User: The target is the enamine deaminase RidA from Pseudorhodoplanes.

Target sequence: MSDIKVEVLRSNAVLPANLPFPDGVRINDLVILSGQIGVKPGTLTLVEGGIEAEARQTFENLRLTLEAHGMTLTDIVRAQIMLADMSEWQRFNAVYLEFFPDAAPARSAFGANGLALGARVEIEVFAVRR

Starting nanobody, numbered sequentially: QVQLVESGGGLVQAGGSLRLSCAASGFTPGIDAMYWYRQAPGKEREWVAAILLQYPVSEYADSVKGRFTISRDNAKNTVYLQMNSLKPEDTAVYYCYVKLRREYWGQGTQVTVSA

All structures and outcomes here are computed predictions, with no experimental test behind them.

The first mutant changes Gly30 to Arg in CDR1 and Leu100 to Ser in CDR3. What happens?

Advisor: Gly30 has no stable contact, and Leu100 only grazes the target's Gly118. Predicted affinity is essentially unchanged, so neither change is kept. Arg30 finds no steady partner and Ser100 still grazes Gly118, while the nanobody's Lys99 loses its hydrogen bond to that residue's backbone.

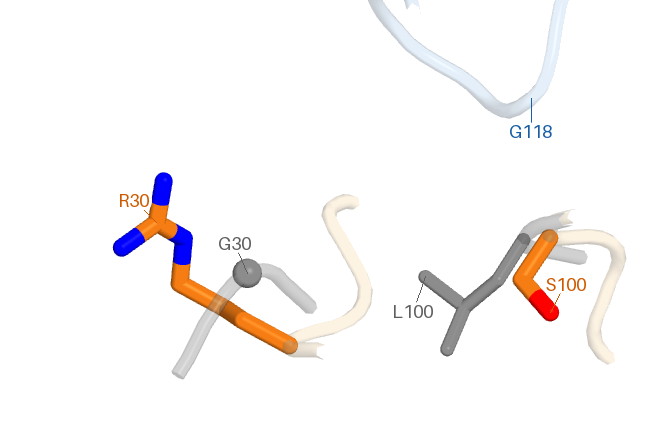
Leu100 to Ser and Gly30 to Arg with target Gly118, showing old side chains in gray, new ones in orange and the target in blue. Each close-up shows one of several predicted models, with close polar atoms joined by dashes; only those that persist from model to model count as bonds in the text.

User: What about those same changes plus Pro29 to Gln in CDR1?

Advisor: Pro29 has no lasting contact either. This mutant ranks higher and becomes the running best, with all three changes. Gln29 stays off the target, but Arg30 now brushes target Leu115 and Ala116, and the nanobody's Glu59 gains packing on target Pro16. Only position 29 differs from the previous mutant, so removing the rigid proline may let the loop settle differently.

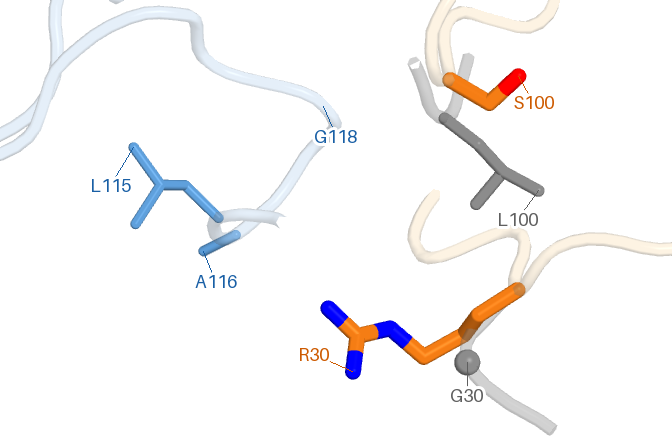
Leu100 to Ser and Gly30 to Arg with target Leu115, Ala116 and Gly118.

User: How do Asp32 to Gly and Tyr35 to Arg in CDR1 fare with Ser100 to Glu?

Advisor: Asp32 packs against target Leu117 and hydrogen-bonds to its backbone. Tyr35 bonds to the backbone of target Leu44 and rests on Thr45, while Ser100 skims Gly118. Predicted affinity falls sharply, and no reliable binding arrangement emerges. Disturbing both CDR1 anchors together is a plausible cause.

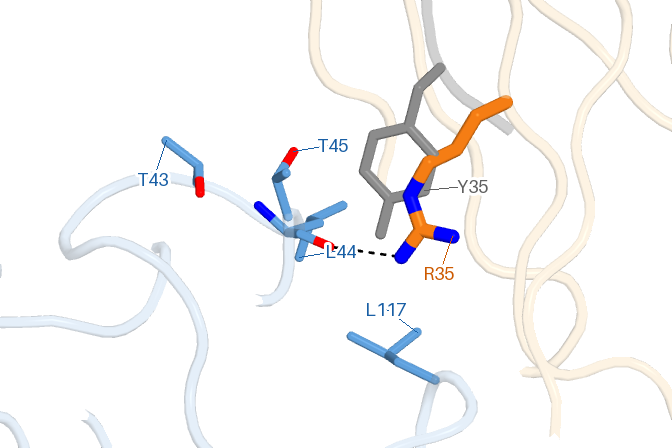
Tyr35 to Arg with target Thr43, Leu44, Thr45 and Leu117.

User: And Tyr55 to Asp and Pro56 to Thr in CDR2, with Arg101 to Gly in CDR3?

Advisor: Tyr55 lies against the target's Pro20, while Pro56 and Arg101 lightly touch its Asn18 and Asn113, respectively. The mutant is a much poorer predicted binder, with an uncertain placement. Aromatic rings pack well on proline, and a small, charged aspartate probably cannot substitute, though the other changes may contribute.

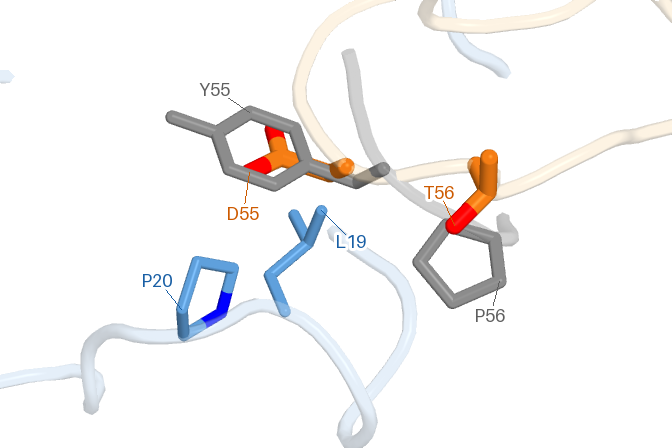
Tyr55 to Asp and Pro56 to Thr with target Leu19 and Pro20.

User: Suppose Tyr35 to Arg is paired with Lys99 to Arg in CDR3.

Advisor: Tyr35 holds target Leu44 and Thr45; Lys99 packs on target Leu46 and bonds to the Gly118 backbone. The pair is computed to be strongly unfavorable, leaving no dependable model of the complex. Both mutants with Arg35 fare badly, suggesting that a charge fits poorly beside Leu44.

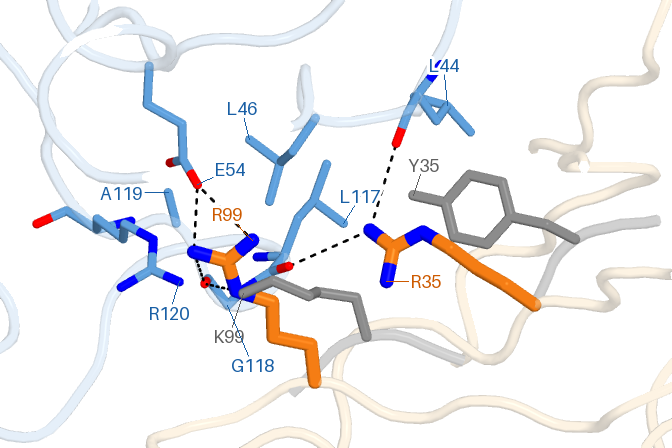
Lys99 to Arg and Tyr35 to Arg with target Leu44, Leu46, Glu54 and Gly118.

User: What do Pro56 to Thr and Lys99 to His do?

Advisor: Pro56 brushes target Asn18, and Lys99 reaches target Leu46 and Gly118. This mutant ranks far lower and cannot be placed with confidence. Histidine is shorter and mostly neutral, so it may miss the backbone bond, but losing the proline could also reshape CDR2.

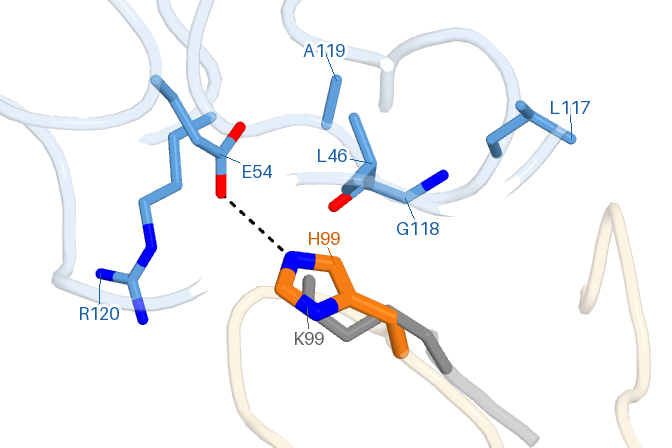
Lys99 to His with target Leu46, Glu54 and Gly118.

User: How about Asp32 to Leu, Val57 to Leu in CDR2, and Lys99 to Gln?

Advisor: Asp32 and Lys99 bond to the target backbone at Leu117 and Gly118, and Val57 nestles against target Pro16 and Leu19. Predicted affinity falls steeply, with no trustworthy structure. Leucine's side chain cannot hydrogen-bond and glutamine lacks lysine's charge, so both backbone bonds may suffer.

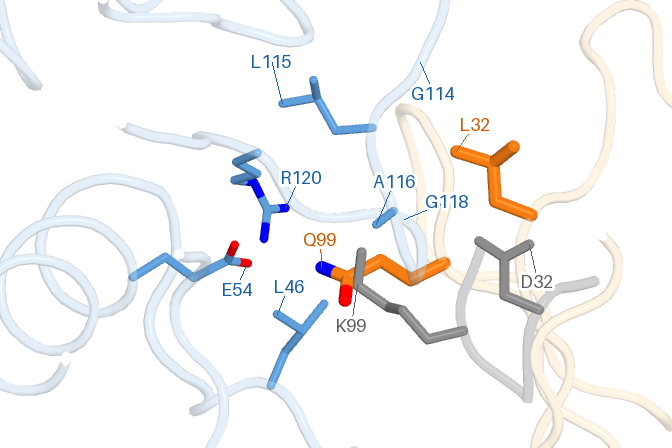
Asp32 to Leu and Lys99 to Gln with target Leu46, Ala116 and Gly118.

User: What if Gln54 to Asn in CDR2 accompanies Lys99 to Arg?

Advisor: Gln54 makes no steady contact, whereas Lys99 meets target Leu46 and Gly118. The mutant ranks about level with the running best and is not adopted. Asn54 stays free; Arg99 keeps lysine's contacts and adds a salt bridge to the target's Glu54. Arginine thus seems tolerated here, which points to Arg35 as the trouble in the earlier pair.

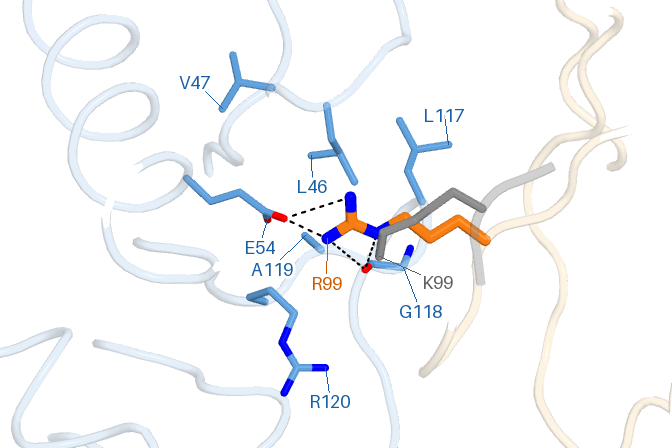
Lys99 to Arg with target Leu46, Glu54 and Gly118.

User: What comes of Asp32 to Met, with Ala50 to Met and Glu59 to Tyr in CDR2?

Advisor: Asp32 bonds to target Leu117, Ala50 packs on target Leu44, and Glu59 lies across Pro16, Gly42 and Leu44. The result is a poorer predicted binder. Met50 keeps Leu44 and Tyr59 adds Thr43, but Met32 loses the hydrogen bond and hardly reaches Leu117. The nanobody's Val57 also slips off Leu19. These losses apparently outweigh the added packing, which includes Lys99 on target Gly118.

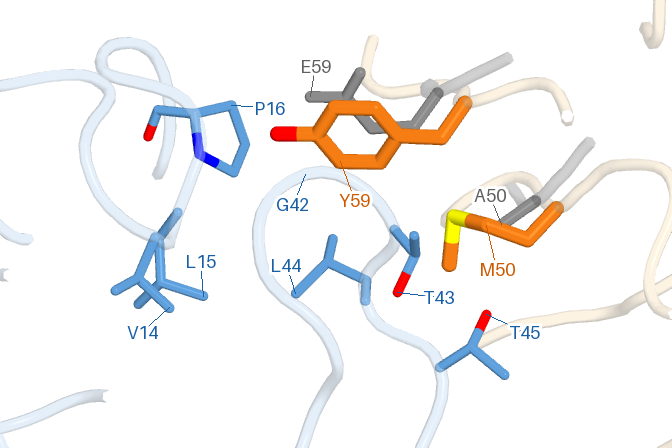
Glu59 to Tyr and Ala50 to Met with target Pro16, Gly42, Thr43 and Leu44.

User: And Arg30 to Glu, Tyr55 to Asn and Ser100 to Asp?

Advisor: Arg30 skims target Leu115 and Ala116, Tyr55 covers Pro20, and Ser100 grazes Gly118. Predicted affinity falls. Asn55 and Asp100 retain their partners, but Glu30 has none, and the nanobody's Tyr35 and Glu59 lose their packing on Thr45 and Gly42, respectively. The smaller side chain at 55 or the added negative charge could be responsible.

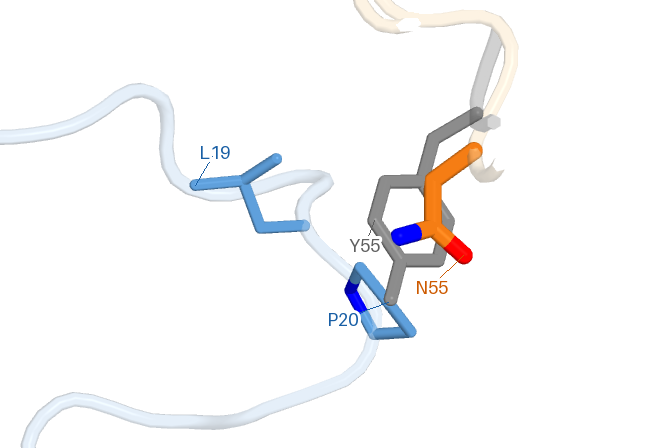
Tyr55 to Asn with target Leu19 and Pro20.

User: How does Asp32 to Gln with Tyr55 to Arg compare?

Advisor: Asp32 grips target Leu117, and Tyr55 sits on target Pro20. These changes are computed to be highly unfavorable, and the binding mode is unresolved. Neutral glutamine may accept the backbone bond less well, and arginine gives up the ring against proline.

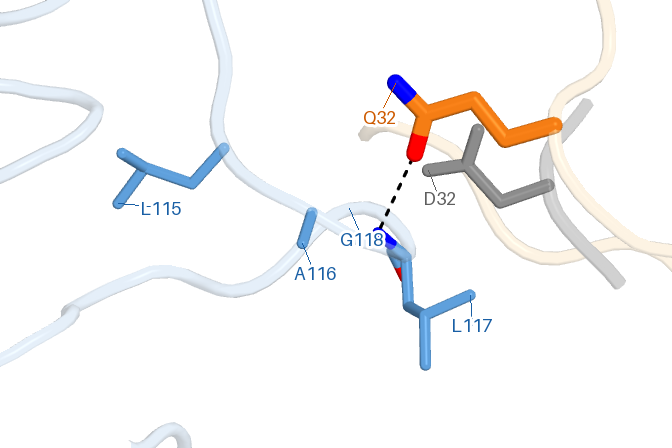
Asp32 to Gln with target Ala116, Leu117 and Gly118.

User: Take Leu52 to Gly, Pro56 to Val and Glu59 to Lys, all in CDR2.

Advisor: Leu52 and Glu59 both press on target Leu44, with Glu59 also meeting Pro16 and Gly42; Pro56 brushes Asn18. The mutant ranks much lower, without a credible position on the target. Glycine likely leaves a hole beside Leu44, although the charge reversal and lost proline may matter too.

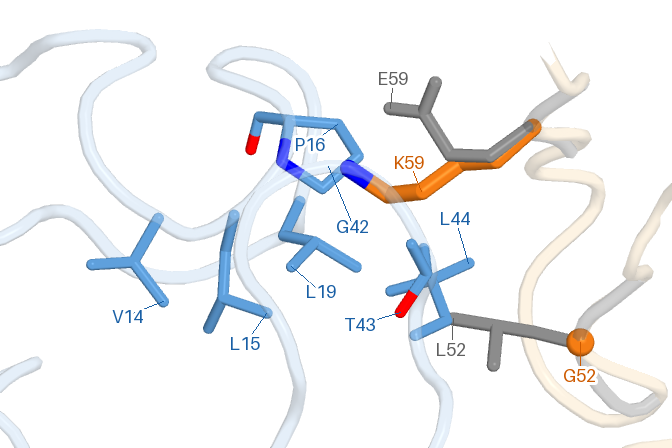
Glu59 to Lys and Leu52 to Gly, overlaid on the earlier design's pose, with target Pro16, Gly42 and Leu44.

User: What about Thr28 to Ile and Tyr35 to Val in CDR1?

Advisor: Thr28 has no steady partner, while Tyr35 bonds to target Leu44 and packs on Thr45. Predicted affinity rises, and both changes join the running best. Ile28 makes no stable contact, Val35 only grazes Thr45, and Ala50 leaves Leu44. However, the nanobody's Arg30 now bonds to the backbone of target Asn113, its framework Arg45 forms a salt bridge with target Glu48, and its Val57 reaches Leu44. Removing the bulky ring may let the nanobody reseat, though Ile28 could share the credit.

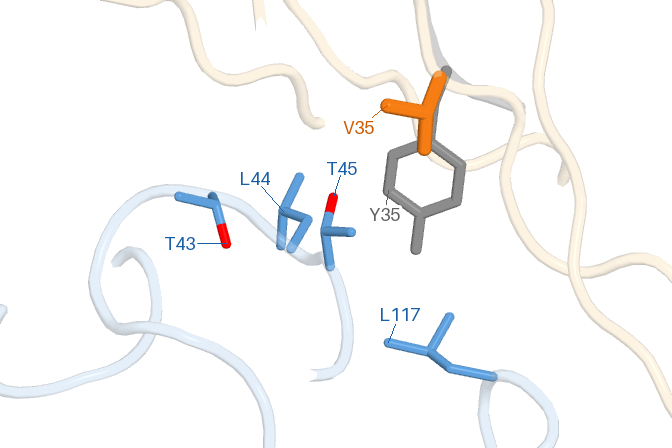
Tyr35 to Val with target Thr43, Leu44, Thr45 and Leu117.

User: How do Leu52 to Ile, Val57 to Ile and Ser100 to Arg do?

Advisor: Leu52 packs on target Leu44, Val57 on Pro16, Leu19 and Leu44, and Ser100 skims Gly118. This is a far poorer predicted binder, with no convincing placement. The hydrophobic patch may be sensitive to side-chain shape, or Arg100 may be too bulky.

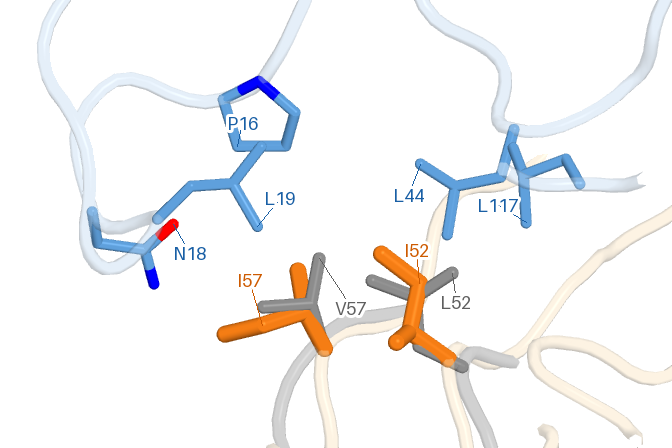
Val57 to Ile and Leu52 to Ile with target Pro16, Leu19 and Leu44.

User: And Val35 to Tyr, Tyr55 to Phe and Ser100 to Trp?

Advisor: Val35 and Ser100 lightly touch target Thr45 and Gly118, respectively, and Tyr55 rests on Pro20. Predicted affinity falls a long way. Tyr35 regains its bond to Leu44, Phe55 keeps Pro20, and Trp100 packs on target Gly114. Yet the Arg45 salt bridge disappears, along with the packing of framework Trp47 on Thr45 and of Val57 on Leu44. The larger side chains may prevent the closer seating.

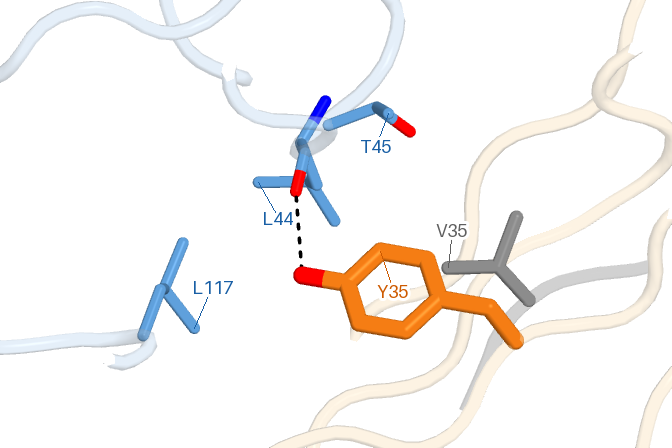
Val35 to Tyr with target Leu44, Thr45 and Leu117.

User: What if Val35 to Tyr comes with Ser100 to Leu and Glu103 to Pro in CDR3?

Advisor: Val35 grazes target Thr45, Ser100 grazes Gly118, and Glu103 has no steady contact. The combination is computed to be very unfavorable. Tyr35 again bonds to Leu44, Leu100 still skims Gly118, and Pro103 stays free. The nanobody's Ala50 gains target Leu44 and its Arg101 bonds to target Ala84, but Arg45 loses its salt bridge and Trp47 its hold on Thr43 and Thr45. Both returns to tyrosine cost framework contacts, suggesting that the ring competes with them.

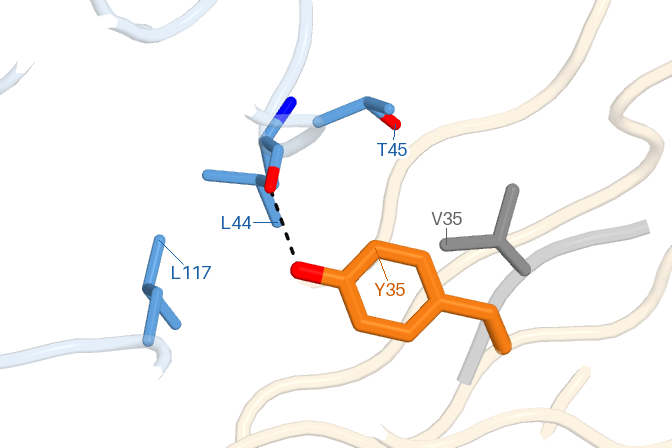
Val35 to Tyr with target Leu44, Thr45 and Leu117.

User: What happens with Asp32 to Glu, Ser58 to Thr in CDR2, and Lys99 to Arg?

Advisor: Asp32 bonds to target Leu117, Ser58 brushes Leu44, and Lys99 engages Leu46 and Gly118. The mutant ranks higher, so all three changes enter the running best. Glu32 keeps the backbone bond and extends its packing to Ala116. Arg99 keeps lysine's contacts, packs on Gly118 and bridges to target Glu54, despite the nearby positive charge of target Arg120. Thr58 still only brushes Leu44, which Ala50 regains. Longer side chains with the same charges probably help, but Arg99 brought no gain earlier, so it cannot be singled out.

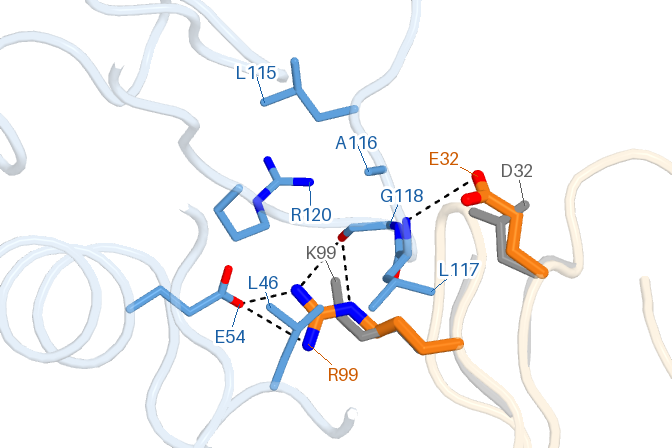
Lys99 to Arg and Asp32 to Glu with target Leu46, Glu54, Ala116, Leu117, Gly118 and Arg120.

User: Which design is best overall, and what does this target want?

Advisor: That last mutant is a far better predicted binder than the start, with a confidently modelled interface.

Its sequence: QVQLVESGGGLVQAGGSLRLSCAASGFIQRIEAMVWYRQAPGKEREWVAAILLQYPVTEYADSVKGRFTISRDNAKNTVYLQMNSLKPEDTAVYYCYVRSRREYWGQGTQVTVSA

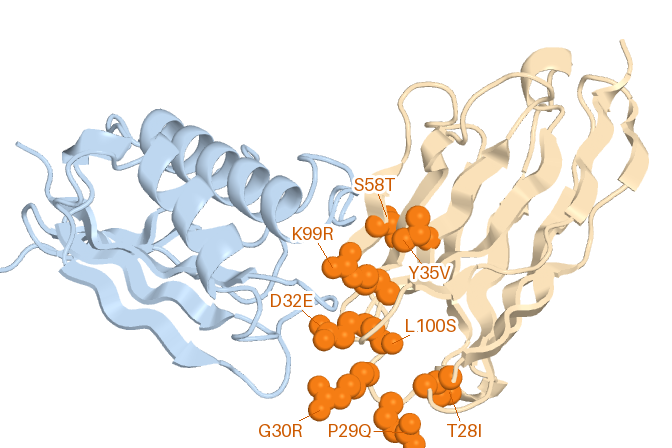
The final complex, with the target pale blue, the nanobody pale orange and side chains that differ from the start as orange spheres.

The predictions favor charged side chains that hydrogen-bond to the target's exposed loop backbone: Arg30 at Asn113, an acid at 32 for Leu117, and a long, basic residue at 99 for Gly118, where arginine also reaches Glu54. They favor snug packing around target Leu44 from Ala50, Leu52, Val57 and Glu59, with Val57 also covering Pro16 and Leu19. Tyr55 suits target Pro20, and a small valine at 35 appears to let Trp47 settle on Thr43 and Thr45.

They argue against arginine or a restored tyrosine at 35, uncharged residues at 32 or 99, charges at 55, and reshaping Leu52 or Val57. Since every mutant combines changes, these preferences for individual positions remain inferences.